Designing a minibinder against a Gymnopilus YCII-related protein

The target was a YCII-related domain-containing protein from Gymnopilus.

Target sequence: MSNPLDNATKAFWVYAPYYTDPEVQARRASVRPDHLKHILTAYEANLISVGGIIFDPKSTETPLGSAMVLRYKTEAEVRAFLEEDIYWKSNIWDKEKLLVLPYLHFVTSPSS

Starting binder sequence: SDTEFFARLMLKGKLTEERLFNLIKFYFAALYDGPLTEEQRKEVIRKATKLFKKAMKRVEELRGQ

Modelled complex:
Amino acid sequence: MSNPLDNATKAFWVYAPYYTDPEVQARRASVRPDHLKHILTAYEANLISVGGIIFDPKSTETPLGSAMVLRYKTEAEVRAFLEEDIYWKSNIWDKEKLLVLPYLHFVTSPSS
Amino acid sequence: SDTEFFARLMLKGKLTEERLFNLIKFYFAALYDGPLTEEQRKEVIRKATKLFKKAMKRVEELRGQ
């Protein structure tokens, strides 16, 4: 049995909170179809390991941001991907709070 | 357009019809920020079926070029 750490995948963890102005949710709704298309394209290219929406713990129906694990080789590639997204261009993701962190991804799901 | 996007996604990714339909369902489902109610699930299926038919027609047009 190989060491589980030998199967770990280098990736990038992205925390992308939204801006908090009162109009952000309306902006998000207006551009979300294009955002989802960008995500679907990357997902089908096997570039997204994990993707999801972060919600307010005090109001679990209120989306506050995105979290992703992305299979790019460099931070520059990750940032280019994020900057191509309509969420970046339309000021959904707060550019000053957004984090891109090198991440070691461990697969702990049931193996085949 | 949504039709053009999904048609070209199918061709580029060499997707099966089943995979394409599932991705279109995901697309509409993901517009709801949370688990779907039964009524929302029915609406997602209705919209996905309509777009799938348009996308498949467009796929056939593109294959004939």

Nothing was tested at the bench; every structure and every effect on binding is a model's prediction.

The first trial changed the binder's serine 1 to aspartate and asparagine 22 to aspartate. Ser1 had grazed the target's Lys37, and Asn22 had no steady partner. These substitutions had essentially no effect on predicted binding, so the starting design remained the reference, the best design so far. Asp1 still only brushed Lys37 and Asp22 found no partner, so neither charge seemed placed to help.

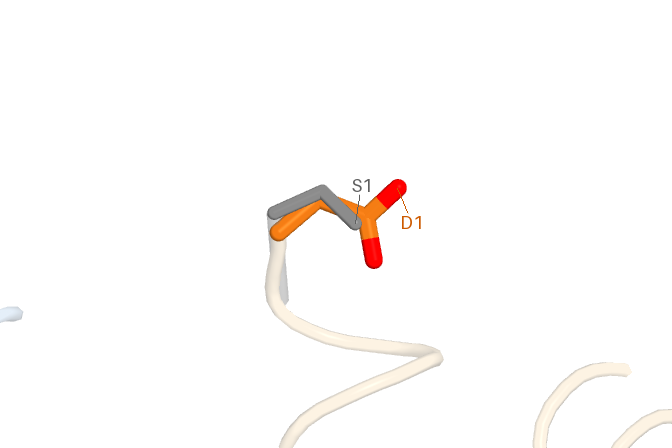
Serine 1 to aspartate, with no target residue near enough to draw; close-ups show old side chains in gray, new ones in orange and target residues in blue. The close-ups each come from a single predicted structure, whose polar contacts are dashed; the description keeps to bonds found in a majority of the models.

Trial 2 changed leucine 31 to methionine and aspartate 33 to tyrosine. Leu31 had lain against the target's Arg32, Pro33 and Leu36, with a backbone hydrogen bond to Arg32. Asp33 had formed salt bridges with the target's Arg28 and Arg32 and touched Phe55 and Pro63. The complex was predicted to form far less readily. Met31 lost Arg32, while Tyr33 hydrogen-bonded to Arg28 and kept Pro63. A neutral ring was probably a poor replacement for a carboxylate between arginines, though either substitution could have contributed.

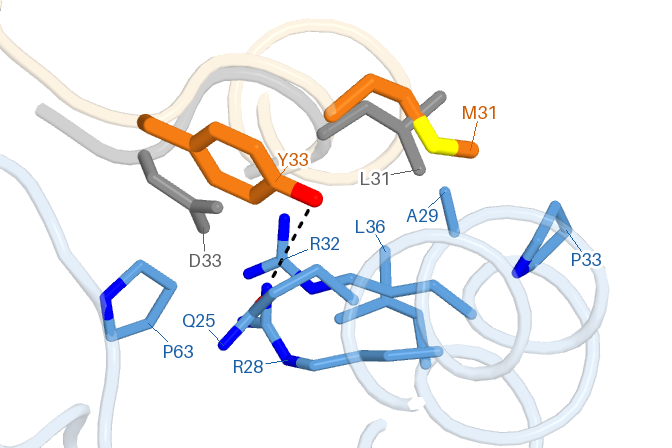
Leucine 31 to methionine and aspartate 33 to tyrosine, near the target's Arg28, Arg32, Pro33, Leu36 and Pro63.

Trial 3 changed phenylalanine 6 to leucine, tyrosine 27 to valine and leucine 31 to tyrosine. Phe6 had rested on the target's Leu40, Tyr27 had spanned its Pro33, Leu36, Lys37 and Leu40, and Leu31 had sat beside Arg32. By the model's reckoning, this was a far weaker binder than the reference. It could not be placed reliably on the target. Removing two rings from around Leu40 may have hollowed out the interface.

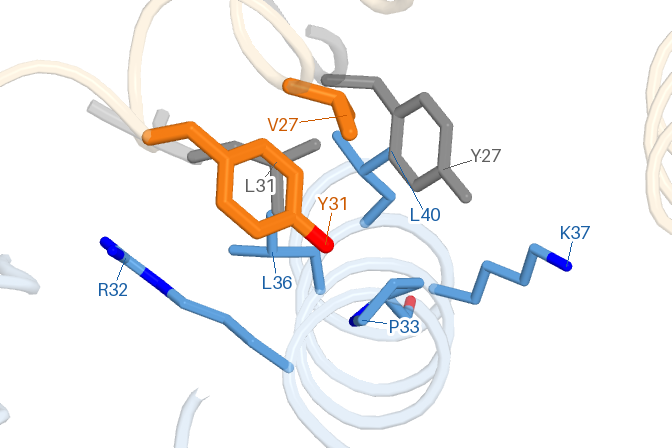
Tyrosine 27 to valine and leucine 31 to tyrosine, overlaid on the earlier pose beside the target's Arg32, Pro33, Leu36, Lys37 and Leu40.

Trial 4 changed phenylalanine 5 to tryptophan, leucine 23 to phenylalanine and tyrosine 32 to glutamate. On the target, Phe5 had contacted Lys37 and Leu40, Leu23 had met Glu44, and Tyr32 had skimmed Arg32. Together, the substitutions impaired predicted binding. Trp5 kept only Lys37, Phe23 reached Leu40 as well as Glu44, and Glu32 had no lasting contact. The larger indole may have fitted poorly where Phe5 had met Leu40.

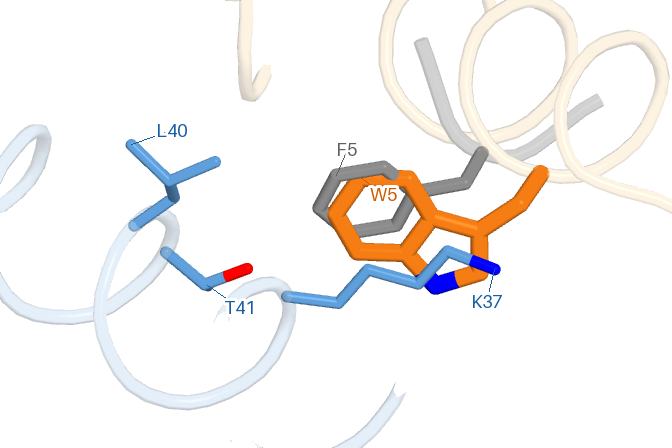
Phenylalanine 5 to tryptophan, beside the target's Lys37, Leu40 and Thr41.

Trial 5 changed aspartate 2 to glutamate, phenylalanine 6 to leucine and alanine 30 to tyrosine. Asp2 had paired with the target's Lys37, Phe6 had touched Leu40, and Ala30 had sat against Leu36 with a backbone hydrogen bond to Arg32. The modelled complex formed much less readily. No dependable pose emerged. The loss of Phe6, shared with trial 3, was one suspect, and added bulk at position 30 another.

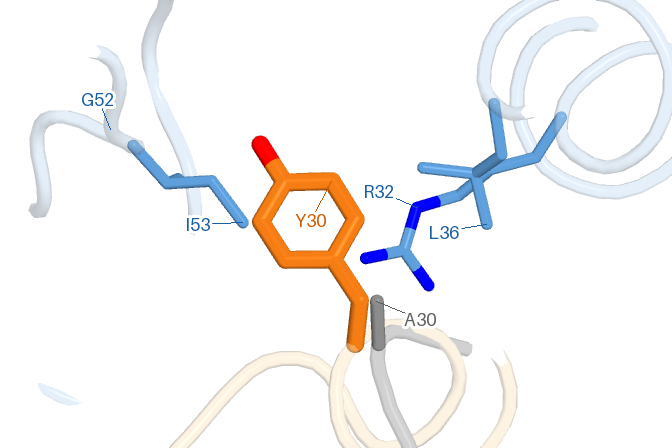
Alanine 30 to tyrosine, near the target's Arg32, Leu36, Gly52 and Ile53.

Trial 6 changed phenylalanine 6 to tyrosine and leucine 23 to lysine, residues that had touched the target's Leu40 and Glu44 respectively. The model judged this variant a much weaker binder. Its position on the target was uncertain, so there was no evidence of Lys23 pairing with Glu44. Both substitutions added polarity where nonpolar side chains may have been needed.

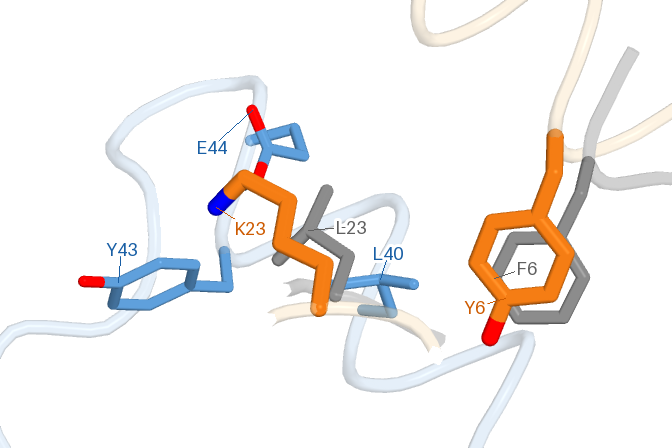
Phenylalanine 6 to tyrosine and leucine 23 to lysine, with the target's Leu40, Tyr43 and Glu44.

Trial 7 changed serine 1 to alanine, leucine 9 to alanine and phenylalanine 26 to isoleucine. The old residues had, in order, grazed the target's Lys37, leaned on Glu44 and covered Leu40. Predicted binding was severely impaired. Ala1 behaved like serine, Ala9 lost Glu44, and Ile26 touched Leu40 and Tyr43. Farther along, the binder's Leu31 let go of the target's Arg32 and Pro33, suggesting that the smaller side chains disturbed the seating of the second helix.

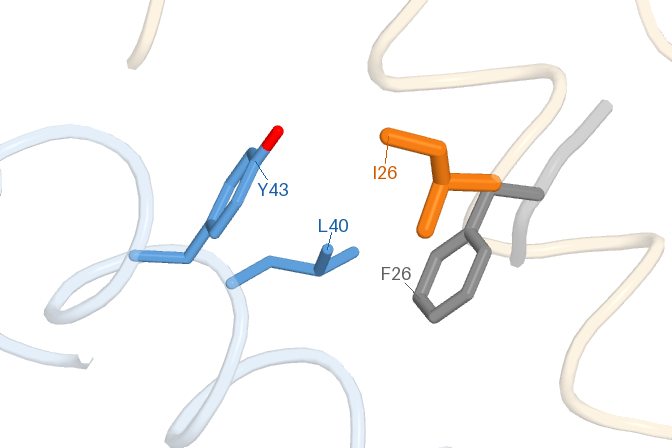
Phenylalanine 26 to isoleucine, beside the target's Leu40 and Tyr43.

Trial 8 changed arginine 19 to alanine, tyrosine 27 to phenylalanine and tyrosine 32 to histidine. Arg19 had made a salt bridge with the target's Glu44, Tyr27 had stretched from Pro33 to Leu40, and Tyr32 had brushed Arg32. The complex was expected to form about as readily as before, and the reference stayed. Phe27 kept all the tyrosine's contacts, His32 remained marginal, and Ala19 lost the salt bridge. That bridge and the Tyr27 hydroxyl both appeared dispensable.

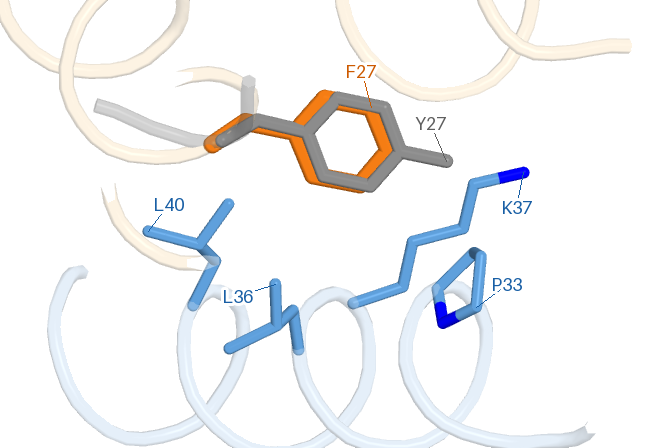
Tyrosine 27 to phenylalanine, against the target's Pro33, Leu36, Lys37 and Leu40.

Trial 9 changed arginine 19 to tyrosine, leucine 31 to isoleucine and aspartate 33 to glutamate. Arg19 had paired with the target's Glu44, Leu31 had covered Arg32, Pro33 and Leu36, and Asp33 had bridged Arg28 and Arg32. This variant was computed to be a far weaker binder. Glu33 kept both salt bridges and touched Ile53 in place of Phe55 and Pro63, but Ile31 only grazed Arg32 and Tyr19 only grazed Tyr43. Keeping the charge was not enough, perhaps because isoleucine's branching spoiled the fit at position 31.

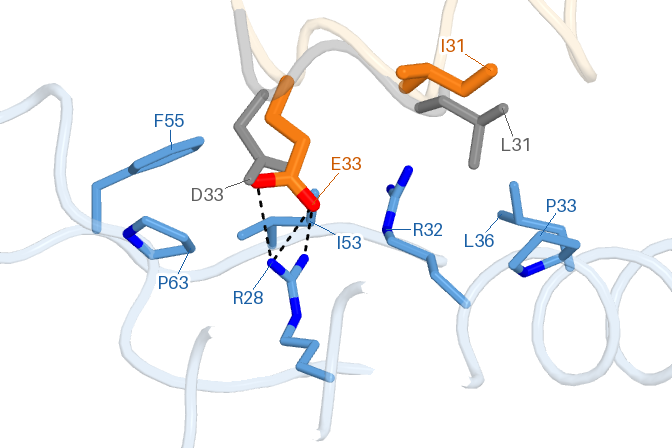
Leucine 31 to isoleucine and aspartate 33 to glutamate, near the target's Arg28, Arg32, Pro33, Leu36, Ile53 and Phe55.

Trial 10 changed phenylalanine 5 to aspartate and phenylalanine 26 to leucine. Both rings had touched the target's Leu40, and Phe5 also Lys37. In this binder, the pair impaired predicted binding. Asp5 gained a salt bridge with Lys37 but lost Leu40, which Leu26 still reached. An exposed ion pair probably could not repay the lost hydrophobic burial.

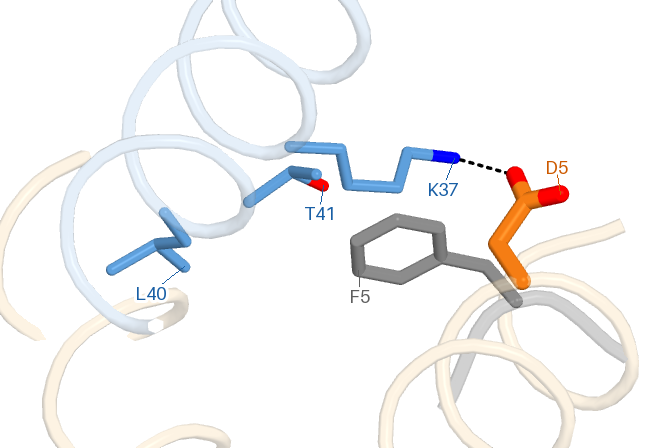
Phenylalanine 5 to aspartate, beside the target's Lys37, Leu40 and Thr41.

Trial 11 changed leucine 23 to methionine, leucine 31 to glutamate and aspartate 33 to phenylalanine. Leu23 had touched the target's Glu44, while Leu31 and Asp33 had flanked its Arg32. The complex was predicted to form less readily. Glu31 took over the salt bridges to Arg28 and Arg32 but gave up Pro33 and Leu36. Phe33 met Phe55 and Thr60, Met23 added Leu40 and Tyr43, and the binder's Arg19 parted from Glu44. Relocating the acid seemed to satisfy the arginines at the cost of leucine's packing.

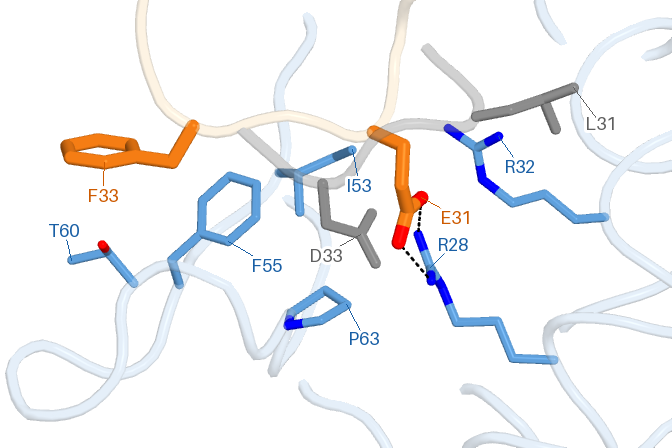
Leucine 31 to glutamate and aspartate 33 to phenylalanine, with the old binder overlaid on the new pose near the target's Arg28, Arg32, Phe55 and Thr60.

Trial 12 changed glycine 13 to phenylalanine and glutamate 17 to arginine, neither of which had been in steady contact with the target. By the model's reckoning, the variant was a stronger binder, and it became the reference. Phe13 settled against the target's Glu44 and Ala45, while Arg17 stayed unengaged. The ring likely helped by covering more of the target's helix, and replacing glycine may have steadied the binder's own, though Arg17 could have acted indirectly.

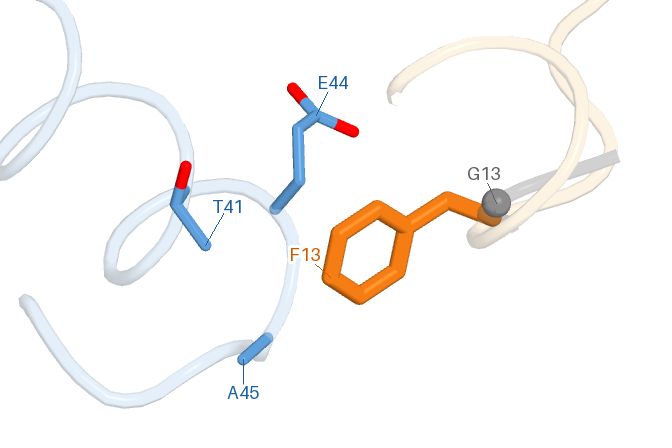
Glycine 13 to phenylalanine, beside the target's Thr41, Glu44 and Ala45.

Trial 13 changed leucine 15 to lysine and alanine 30 to tyrosine. Leu15 had just reached the target's Glu44, and Ala30 had touched Leu36 and hydrogen-bonded to Arg32. The substitutions impaired modelled binding relative to the new reference. Lys15 formed a salt bridge with Glu44, and Tyr30 kept alanine's contacts and added Ile53. Elsewhere, the binder's Leu9 regained Glu44, but Phe5 lost Leu40. That loss may have outweighed the gains, though the contacts gave no clear explanation.

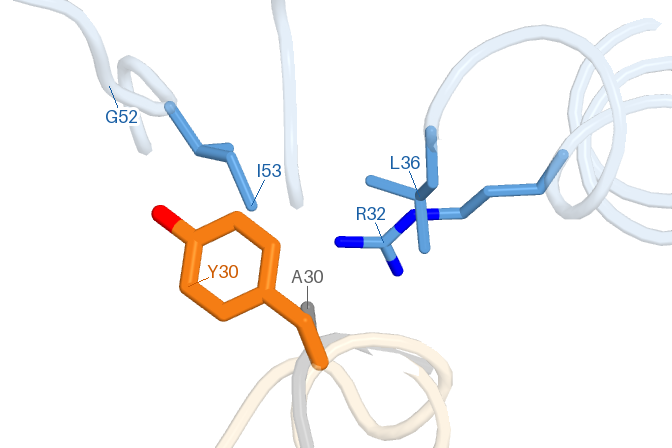
Alanine 30 to tyrosine, with the target's Arg32, Leu36, Gly52 and Ile53.

Trial 14 changed leucine 11 to phenylalanine, proline 35 to isoleucine and arginine 46 to lysine. None had made lasting contact with the target. The complex was predicted to form more readily, and all three were carried into the next reference. Ile35 lay against the target's Phe55 and Glu61, and the binder's Asp33 gained contact with Ile53 and Phe55. Phe11 and Lys46 had no target partners, making a snugger loop the likeliest cause, although Ile35 was not tried alone.

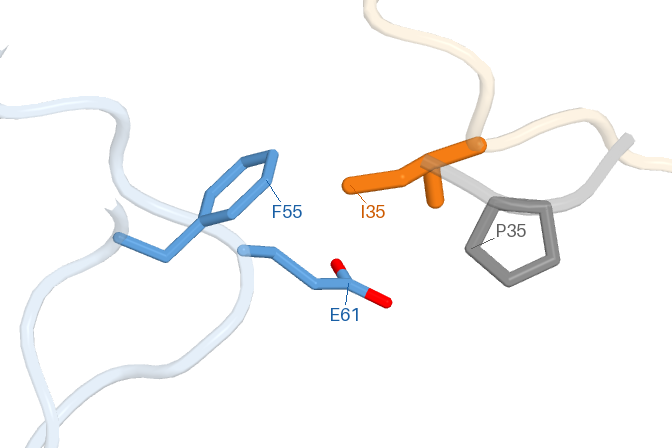
Proline 35 to isoleucine, beside the target's Phe55 and Glu61.

Trial 15 changed aspartate 2 to glutamate, phenylalanine 5 to methionine and alanine 30 to isoleucine. Asp2 had paired with the target's Lys37, Phe5 had covered Lys37 and Leu40, and Ala30 had met Arg32 and Leu36. The model rated this a far weaker binder than the reference. It found no convincing arrangement of the two proteins. Losing the ring or crowding position 30 could have been responsible, as could Glu2, which also appeared in trial 5.

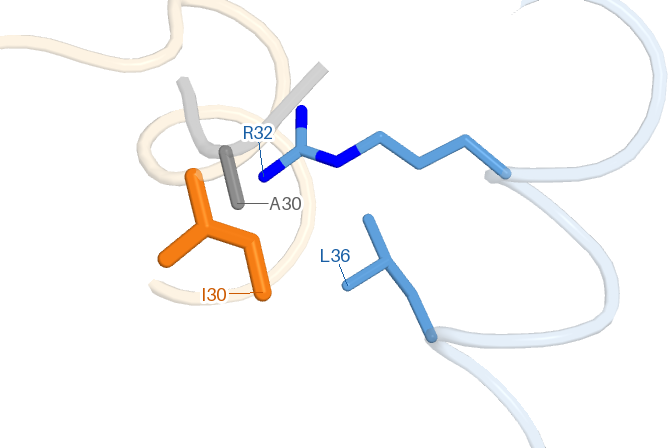
Alanine 30 to isoleucine, near the target's Arg32 and Leu36.

Trial 16 changed phenylalanine 5 to tyrosine and leucine 15 to lysine. Phe5 had rested on the target's Lys37 and Leu40, and Leu15 had skimmed Glu44. The pair greatly impaired predicted binding. Tyr5 hydrogen-bonded to Thr41 and the Lys37 backbone but left Leu40, and Lys15 found no partner. The pose shifted, separating the binder's Phe26 from Leu40 and its Asp33 from Ile53 and Phe55. Satisfying the new hydroxyl may have pulled the binder out of register.

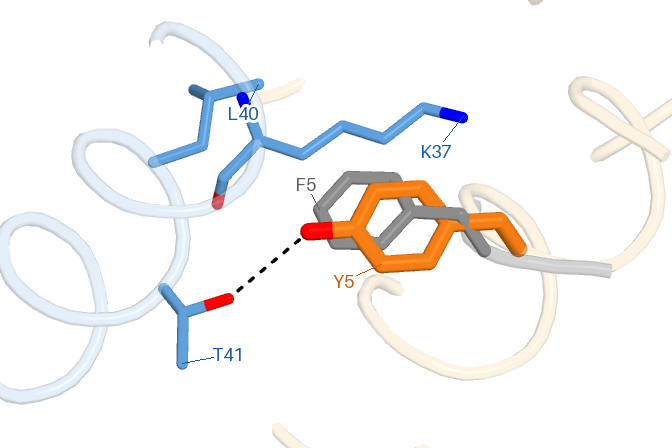
Phenylalanine 5 to tyrosine, beside the target's Lys37, Leu40 and Thr41.

Trial 17 changed phenylalanine 5 to leucine and phenylalanine 13 to histidine. Phe5 had covered the target's Lys37 and Leu40, and Phe13 its Glu44 and Ala45. The complex was expected to form far less readily. No trustworthy pose was found, plausibly because both substitutions reduced the hydrophobic face of the binder's first helix.

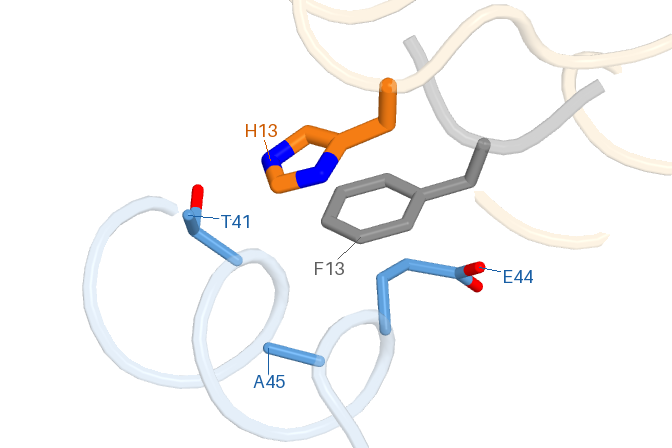
Phenylalanine 13 to histidine, near the target's Thr41, Glu44 and Ala45.

The best design overall came from trial 14 and carried Phe11, Phe13, Arg17, Ile35 and Lys46. It had a confidently modelled interface and was predicted to bind far better than the starting design.

Final binder sequence: SDTEFFARLMFKFKLTRERLFNLIKFYFAALYDGILTEEQRKEVIKKATKLFKKAMKRVEELRGQ

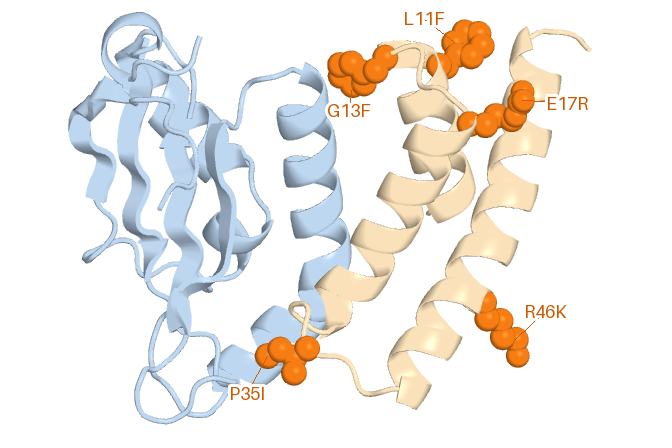
The final complex, with the target in pale blue, the binder in pale orange and side chains differing from the start as orange spheres.

The predictions favored aromatic cover over the target's helix around Leu40, supplied by the binder's Phe5, Phe6 and Phe26 and a tyrosine or phenylalanine at position 27. Beside the target's Arg28 and Arg32, they favored a small Ala30, Leu31 against Pro33 and Leu36, and an acidic Asp33. The binder's Asp2 paired with Lys37 and Leu23 rested on Glu44, while the Arg19 salt bridge seemed optional. Both gains came with new hydrophobic side chains at the edges of the site, Phe13 against the target's Glu44 and Ala45, and Ile35 against its Phe55 and Glu61.

The predictions disfavored shrinking or adding polarity to the phenylalanines around Leu40, enlarging Ala30, and trading close packing for extra salt bridges or hydrogen bonds. Every variant that altered binder position 5, 6, 26, 30, 31 or 33 fared worse, but substitutions always came in groups, so the evidence speaks more firmly for this arrangement as a whole than for any single residue.